The target is the C-terminal domain of methylmalonyl-CoA mutase from Amycolatopsis.

Target sequence: MIRVVLVEFGEPCVELARLLRDAGVEVVYTGELTTVDQIVRTAEQEDPDVLGVAVGAGRRLDGLAESIGAVRLFTIGSPEGAETRFETAEEAVKWVDSHR

Starting nanobody, numbered sequentially: QVQLVESGGGLVQPGGSLRLSCAASGSTFSILVMGWYRQAPGKQRELVAHITRGGLTKYADSVKGRFTISRDNAKNTVYLQMNSLKPEDTAVYYCNELRGRYIRPSGHYYVGPDSWGQGTQVTVSS

Modelled complex:
């Protein structure tokens, strides 16, 4: 079973969490984190297959992708997200499904 | 089992206000997100607003600036303050909660099931 950690980084991710759960994904919800360092520590602690970050306006993820090793990263929300970025929860779920 | 009990609905004139409340009763649990959905006759249920444990909110475009969601985590209660009510706000309003299972030692949650209330009628009419 694929395990996804979801982080609220200035943006709620509830709809995504529900869709991933309904798709049979094991979803770990962290609630709101406010710094990239907190996100990195969370990824180290949880060691997920995928890390998803819901990014609010004005938030920046400098250094995140470089700091999480082999964990796959996607973002949803703000245009200033990671290389793998989605506008909709459905896009994110399809991408997660493709990496099972 | 968790039961959600809504209150505060009723009949109000256009431009009026109502405050909805929803309290969880029954077994103790971790609530990740609380929210309100509504369903008008002949329409599908739609999100009105939700609020996360951490206080992040989301609103339907049709209610922004008029409705305010808040929660009291100690009481497991969510509130919806509805101002400047319009006839198109007429619907049954349902309380919803997304629940989780606490993970030690991290303090995060596995995402669990939703729970729904029975609904409370809001009617906006002259």
């Amino acid at each position: 079973m694929i395990r996804v950690v979801l982080v609220e980084f200035g943006e709620p991710c509830v709809e995504l969490a529900r869709l991933l759960r309904d798709a049979g994904v094991e979803v770990v919800y962290t609630g709101e984190l406010t710094t990239v360092d907190q996100i990195v520590r969370t990824a180290e602690q949880e060691d997920p297959d995928v890390l998803g970050v819901a990014v609010g306006a004005g938030r920046r993820l400098d250094g995140l992708a470089e700091s999480i090793g082999a964990v796959r990263l996607f973002t949803i929300g703000s245009p200033e997200g990671a290389e793998t970025r989605f506008e909709t929860a459905e896009e994110a779920v399809k991408w997660v499904d493709s990496h099972r | 089992q968790v039961q959600l009990v809504e209150s505060g609905g009723g009949l109000v004139q256009p431009g009026g206000s109502l405050r909805l409340s929803c309290a969880a009763s029954g077994s103790t649990f971790s609530i990740l997100v609380m929210g309100w959905y509504r369903q008008a006759p002949g329409k599908q249920r739609e999100l009105v607003a939700h609020i996360t444990r951490g206080g992040l909110t989301k609103y339907a475009d049709s209610v922004k600036g008029r409705f305010t969601i808040s929660r009291d985590n100690a009481k497991n209660t969510v509130y919806l303050q509805m101002n400047s009510l319009k006839p198109e706000d007429t619907a049954v309003y349902y309380c919803n909660e997304l629940r989780g299972r606490y993970i030690r030692p991290s303090g995060h949650y596995y995402v669990g099931p939703d729970s729904w209330g029975q609904g409370t009628q809001v009617t906006v009419s002259s």

All structures and outcomes here were computed rather than measured, so they remain unverified predictions.

Round 1 combined L56M, L98N, V111I and P113L, and the modelled interface deteriorated sharply. Originally, binder Leu56 lay against target Glu8, Gly10, Glu11, Pro12 and Glu32, and Leu98 against target Arg18. Binder Val111 touched target Ala17, Arg21 and Val27, pairing backbones with the last, while Pro113 grazed Arg21. The variant could not be placed reliably, leaving the culprit unknown.

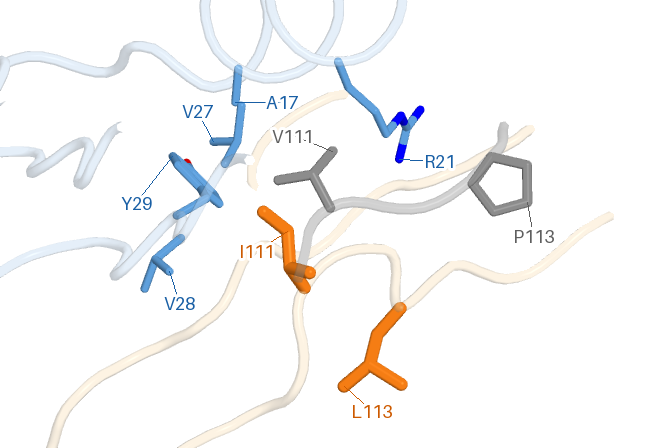
V111I and P113L near target Ala17, Arg21 and Val27, with old side chains gray, new ones orange and target residues blue. Each close-up shows one of several predicted models, with close polar atoms joined by dashes; the description keeps to bonds found in a majority of the models.

Round 2 tried R53I in CDR2, which was computed to be favorable and became the running best. Arg53 had made no consistent contact, whereas isoleucine brushed target Tyr29. A hydrophobic side chain may suit that aromatic neighbor better, though so light a touch explains little.

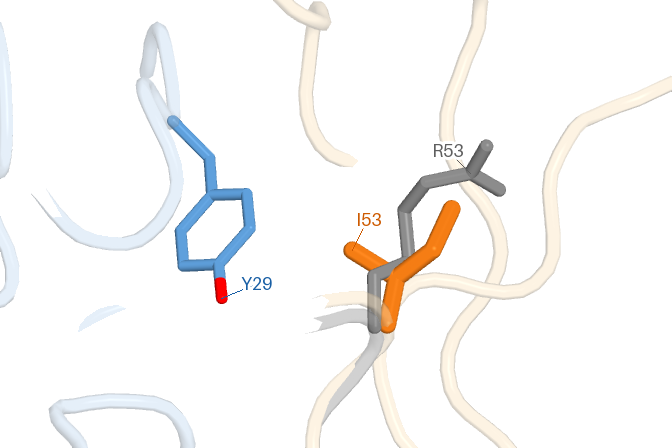
R53I beside target Tyr29.

In round 3, I53R, L98E and Y102R together were computed to be strongly unfavorable. They undid the previous gain, replaced the leucine resting on target Arg18 and added charge at a position without lasting contacts. Glutamate might have paired with Arg18, but no dependable binding mode emerged.

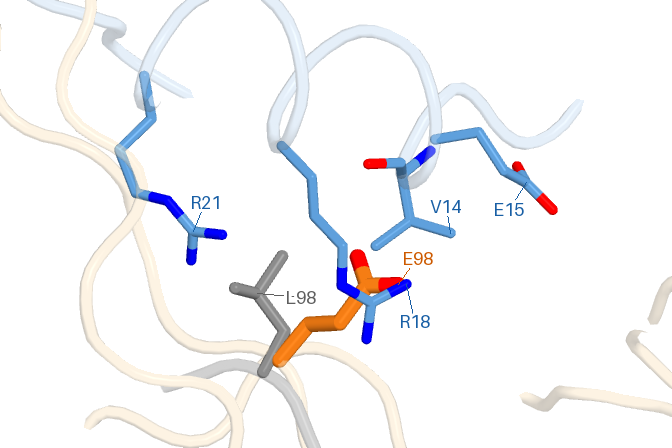
L98E overlaid on the earlier pose, with target Val14, Glu15, Arg18 and Arg21.

Round 4 made Y110R in CDR3, and the modelled interface was essentially unchanged. Tyrosine had covered target Glu26 and Val28, while arginine kept only Glu26. Complementary charge perhaps offset the lost hydrophobic contact. Tyr110 stayed.

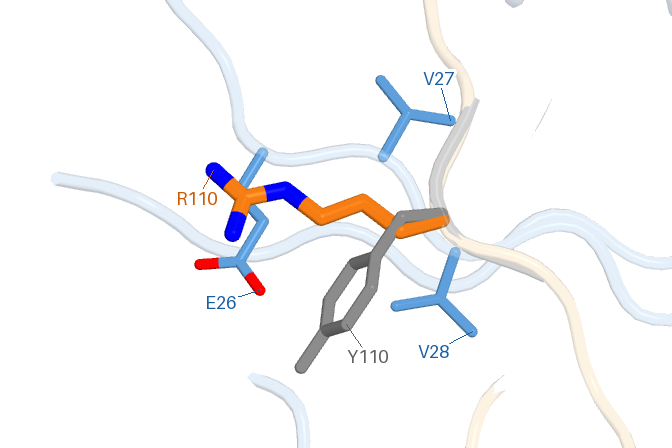
Y110R with target Glu26, Val27 and Val28.

With S30T, V33A and R104P in round 5, the modelled interface improved, and all three entered the running best. Alanine in CDR1 still met target Val14, as valine had, and binder positions 30 and 104 had no persistent contact before or after. The contacts did not account for the gain.

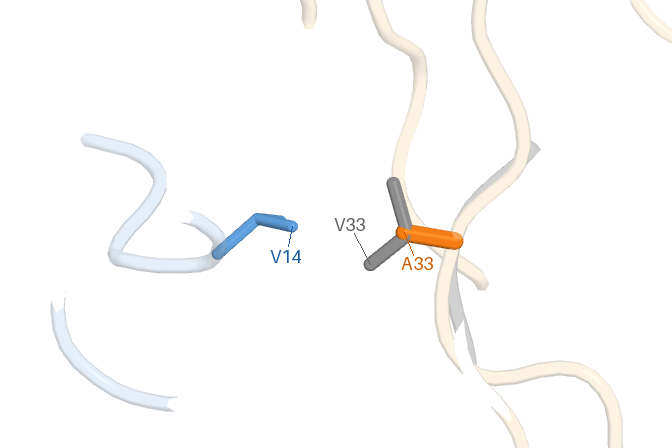
V33A next to target Val14.

Round 6 introduced V111F, and the modelled interface deteriorated severely. Phenylalanine kept none of valine's contacts with target Ala17, Arg21 and Val27, including the backbone hydrogen bond. The nanobody shifted, and its Leu56 and Asp114 lost packing against target Glu11 and Arg18, respectively. The ring probably fitted poorly where valine had sat between helix and strand.

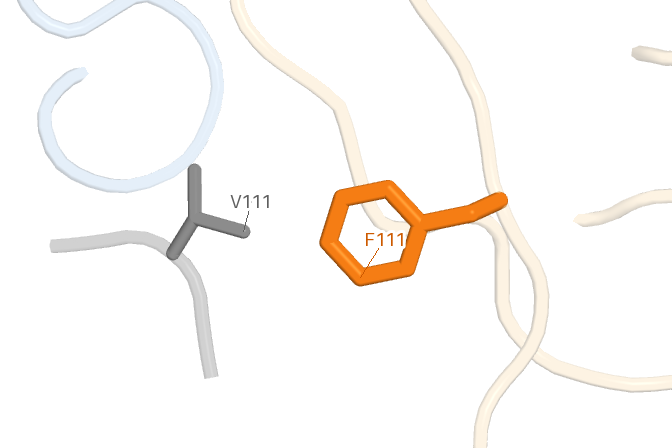
V111F, with the old binder overlaid on the new pose and no target residue near enough to draw.

T52N, L56V and S106I, in round 7, were computed to be highly unfavorable. Binder Thr52 had touched target Glu8 and Pro12, Leu56 had covered the same patch, and Ser106 had hydrogen-bonded to target Glu46. Valine has less reach than leucine and isoleucine has no hydroxyl, but without a credible pose neither explanation could be checked.

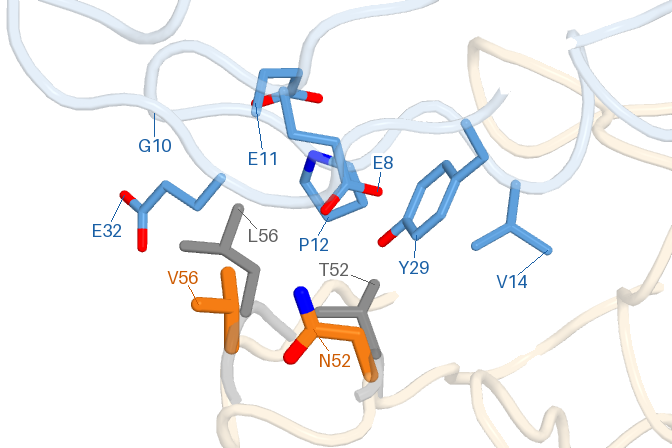
T52N and L56V overlaid on the earlier pose, near target Glu8, Pro12 and Glu32.

Round 8 tested Y110E alone, and the modelled interface deteriorated so far that the nanobody had no reliable placement. The mutation put an acid where tyrosine had lain against target Glu26 and Val28. Since arginine had been tolerated there, repulsion from Glu26 was a likelier cause than loss of the ring.

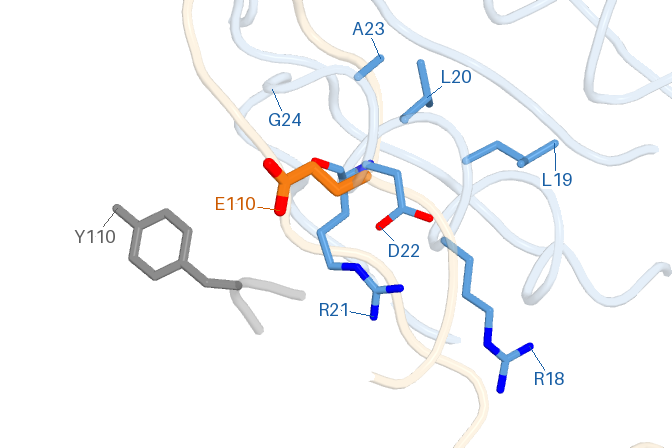
Y110E overlaid on the earlier pose, with target Arg21, Asp22 and Ala23.

Round 9 brought T57I, R101T, P105S and S106T, a set computed to be favorable and carried into the running best. Thr106 kept serine's hydrogen bond to target Glu46 and added packing against Gln45 and Glu46, while the new Ser105 skimmed Gln45. Binder position 57 still only grazed target Pro12, and position 101 stayed out of regular contact. No single mutation could be credited.

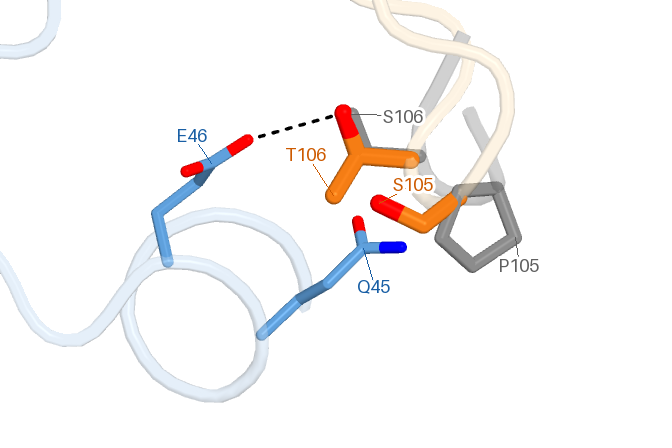
S106T and P105S beside target Gln45 and Glu46.

After H50N in round 10, the modelled interface held level. Asparagine leaned on target Val14 as histidine had, suggesting that this CDR2 contact needed no ring. His50 was retained.

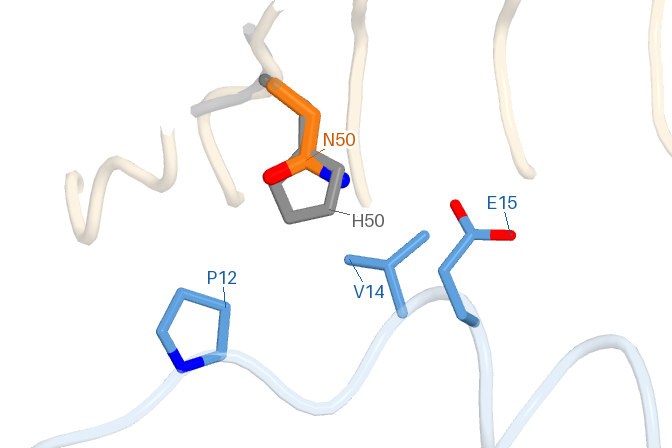
H50N with target Pro12, Val14 and Glu15.

Round 11 combined T52R, I57L, L98I and G112M, and the modelled interface deteriorated markedly. Arg52 gained a salt bridge to target Glu8 and Ile98 sat more firmly on target Val14 and Arg18, but Leu57 slipped off Pro12 and Met112 lacked glycine's backbone hydrogen bond to Arg21. Binder Tyr37, His50 and Leu56 also lost contacts with target Arg18, Val14 and Glu8, respectively. These losses apparently outweighed the gains.

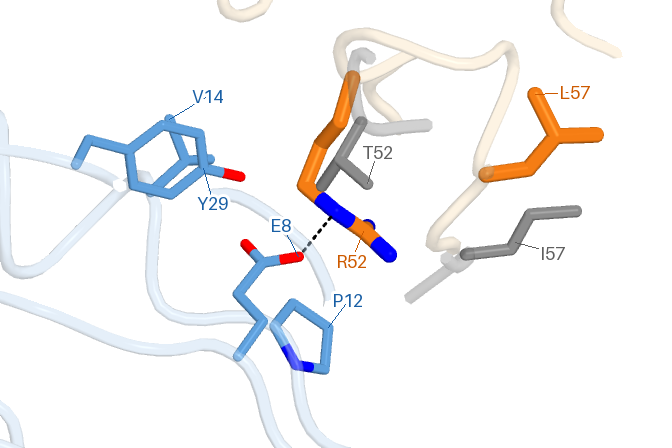
T52R and I57L near target Glu8, Pro12 and Val14.

G54P, K58Y, I103L and Y110G made up round 12 and were computed to be unfavorable. Pro54 settled more closely on target Glu32, Tyr58 only brushed Pro12, and Leu103 preserved the contact with Val28. Gly110 gave up tyrosine's packing on target Glu26 and Val28, a plausible cost that was not tested separately.

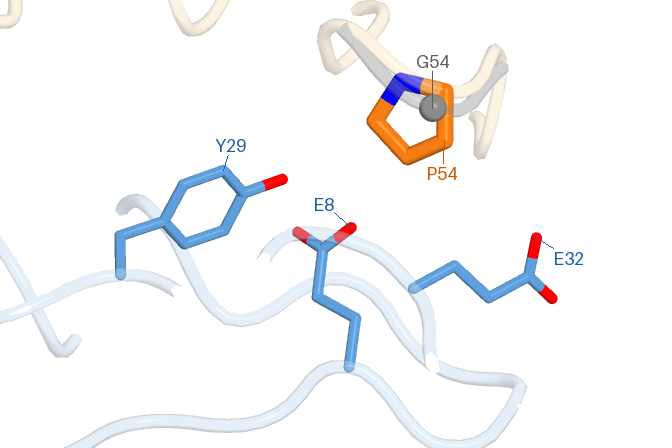
G54P with target Glu8, Tyr29 and Glu32.

Round 13 reverted one position with T106S, which was computed to be roughly neutral. Serine lost the packing on target Gln45 and Glu46 but kept the hydrogen bond to Glu46. Threonine's extra methyl therefore seemed unnecessary for the gain in round 9, although Thr106 remained in the running best.

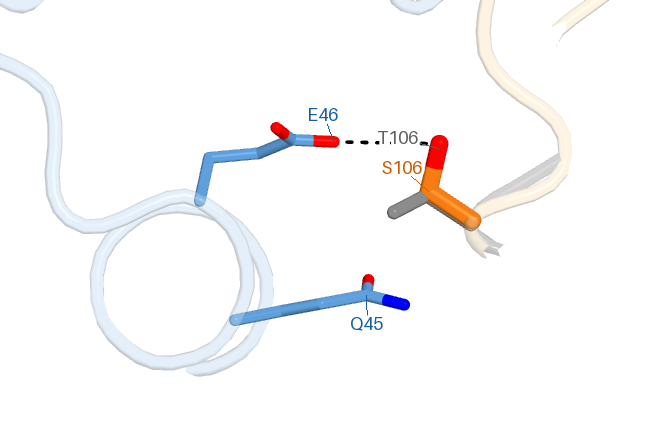
T106S beside target Gln45 and Glu46.

In round 14, L56N, V111W, P113D and D114Y made the modelled interface deteriorate substantially. Asn56 hydrogen-bonded to target Glu8 but covered less than leucine had. Trp111 kept valine's contacts and added target Val14, so bulk alone could not explain the earlier phenylalanine result. Tyr114 surrendered aspartate's salt bridges to target Arg18 and Arg21, and Asp113 restored only the latter. Binder Asn96 lost its hydrogen bond to Arg18 too, possibly leaving that charge poorly satisfied.

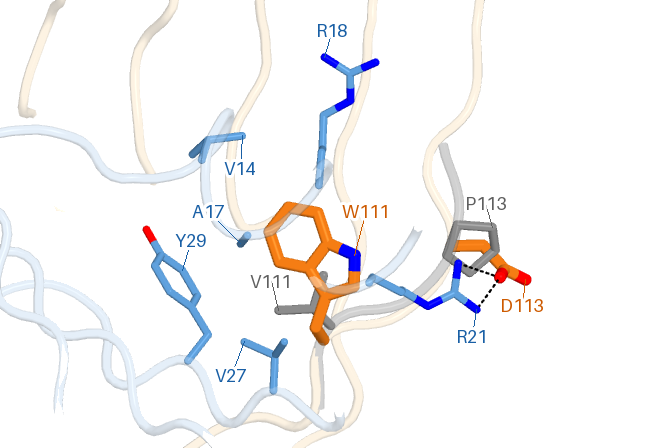
V111W and P113D among target Val14, Ala17, Arg21 and Val27.

Round 15, with L98V, Y109W, G112D and D114Y, was computed to be very unfavorable. Trp109 maintained the backbone pairing with target Tyr29 and reached Thr30, while Val98 only grazed Val14. Asp112 lost glycine's hydrogen bond to target Arg21. Tyr114 bonded to the backbone of target Arg18, but both salt bridges and the bond from binder Asn96 disappeared, again suggesting that the arginines needed their partners.

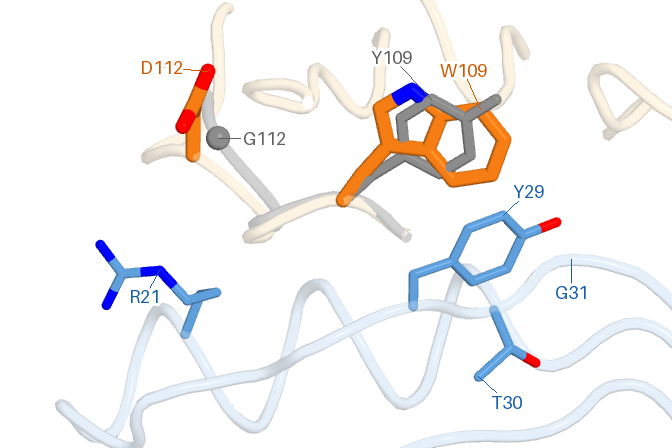
Y109W and G112D near target Arg21, Tyr29 and Thr30.

The modelled interface deteriorated greatly under L56I, Y109L, Y110R and G112S in round 16. Ile56 matched leucine's contacts, and Arg110 formed a salt bridge with target Glu26. However, Leu109 kept only the backbone bond to target Tyr29, Ser112 lost the bond to Arg21, and binder Val111 came away from target Ala17. This stretch of CDR3 seemed less well seated.

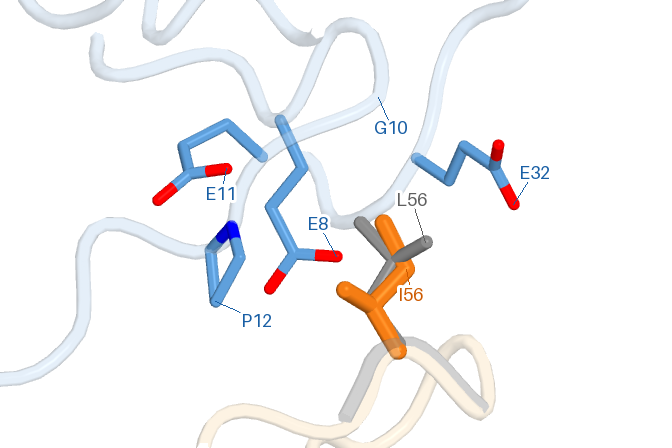
L56I with target Glu8, Gly10, Glu11, Pro12 and Glu32.

Round 17 applied L56F, I57T and H108Y, which were computed to be unfavorable. Phe56 no longer met target Glu11, and Thr57 lost its faint touch on Pro12. Tyr108 packed much as histidine had, but hydrogen-bonded to target Thr42 instead of Glu46. Binder Thr106 also lost its bond to Glu46, so that carboxylate's loss of both partners may have mattered.

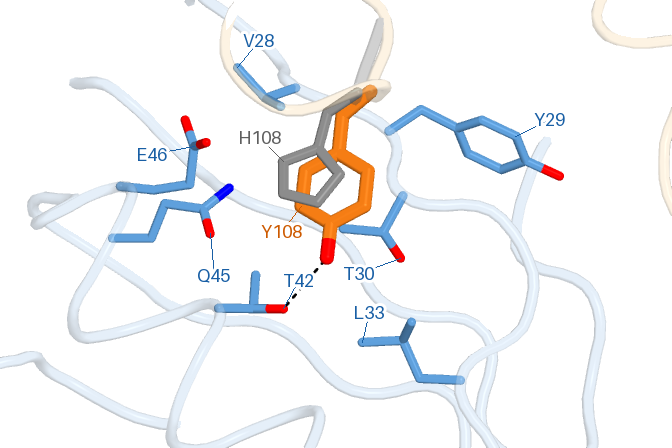
H108Y among target Val28, Thr30, Thr42 and Glu46.

The best design overall came from round 9 and carried S30T, V33A, R53I, T57I, R101T, R104P, P105S and S106T. Its modelled interface was confidently placed and greatly improved over the start.

Final sequence: QVQLVESGGGLVQPGGSLRLSCAASGSTFTILAMGWYRQAPGKQRELVAHITIGGLIKYADSVKGRFTISRDNAKNTVYLQMNSLKPEDTAVYYCNELRGTYIPSTGHYYVGPDSWGQGTQVTVSS

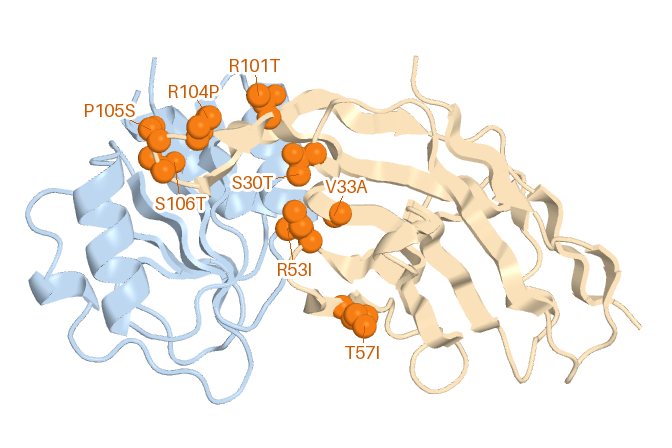
The final complex, with the target pale blue, the binder pale orange and side chains differing from the start as orange spheres.

Against this target, the predictions favored a CDR3 that paired its backbone with target Val27 and Tyr29, using valine at binder position 111 and an aromatic residue at 109. They favored polar partners for target Arg18 and Arg21, supplied by binder Asp114, Asn96, Tyr37 and the backbone of Gly112. Target Glu46 was best served by binder His108 plus a small hydroxyl side chain at 106. In CDR2, leucine at 56 covered the target loop around Pro12, and isoleucine was preferred to arginine at 53. Each improvement removed a binder arginine that lacked stable contacts, though only R53I was tested alone.

The clearest things to avoid were glutamate at binder position 110, where tyrosine or arginine served, and phenylalanine at 111. Replacing binder Gly112 or Asp114 also accompanied large predicted losses, always alongside other mutations, and new contacts elsewhere did not make up for them.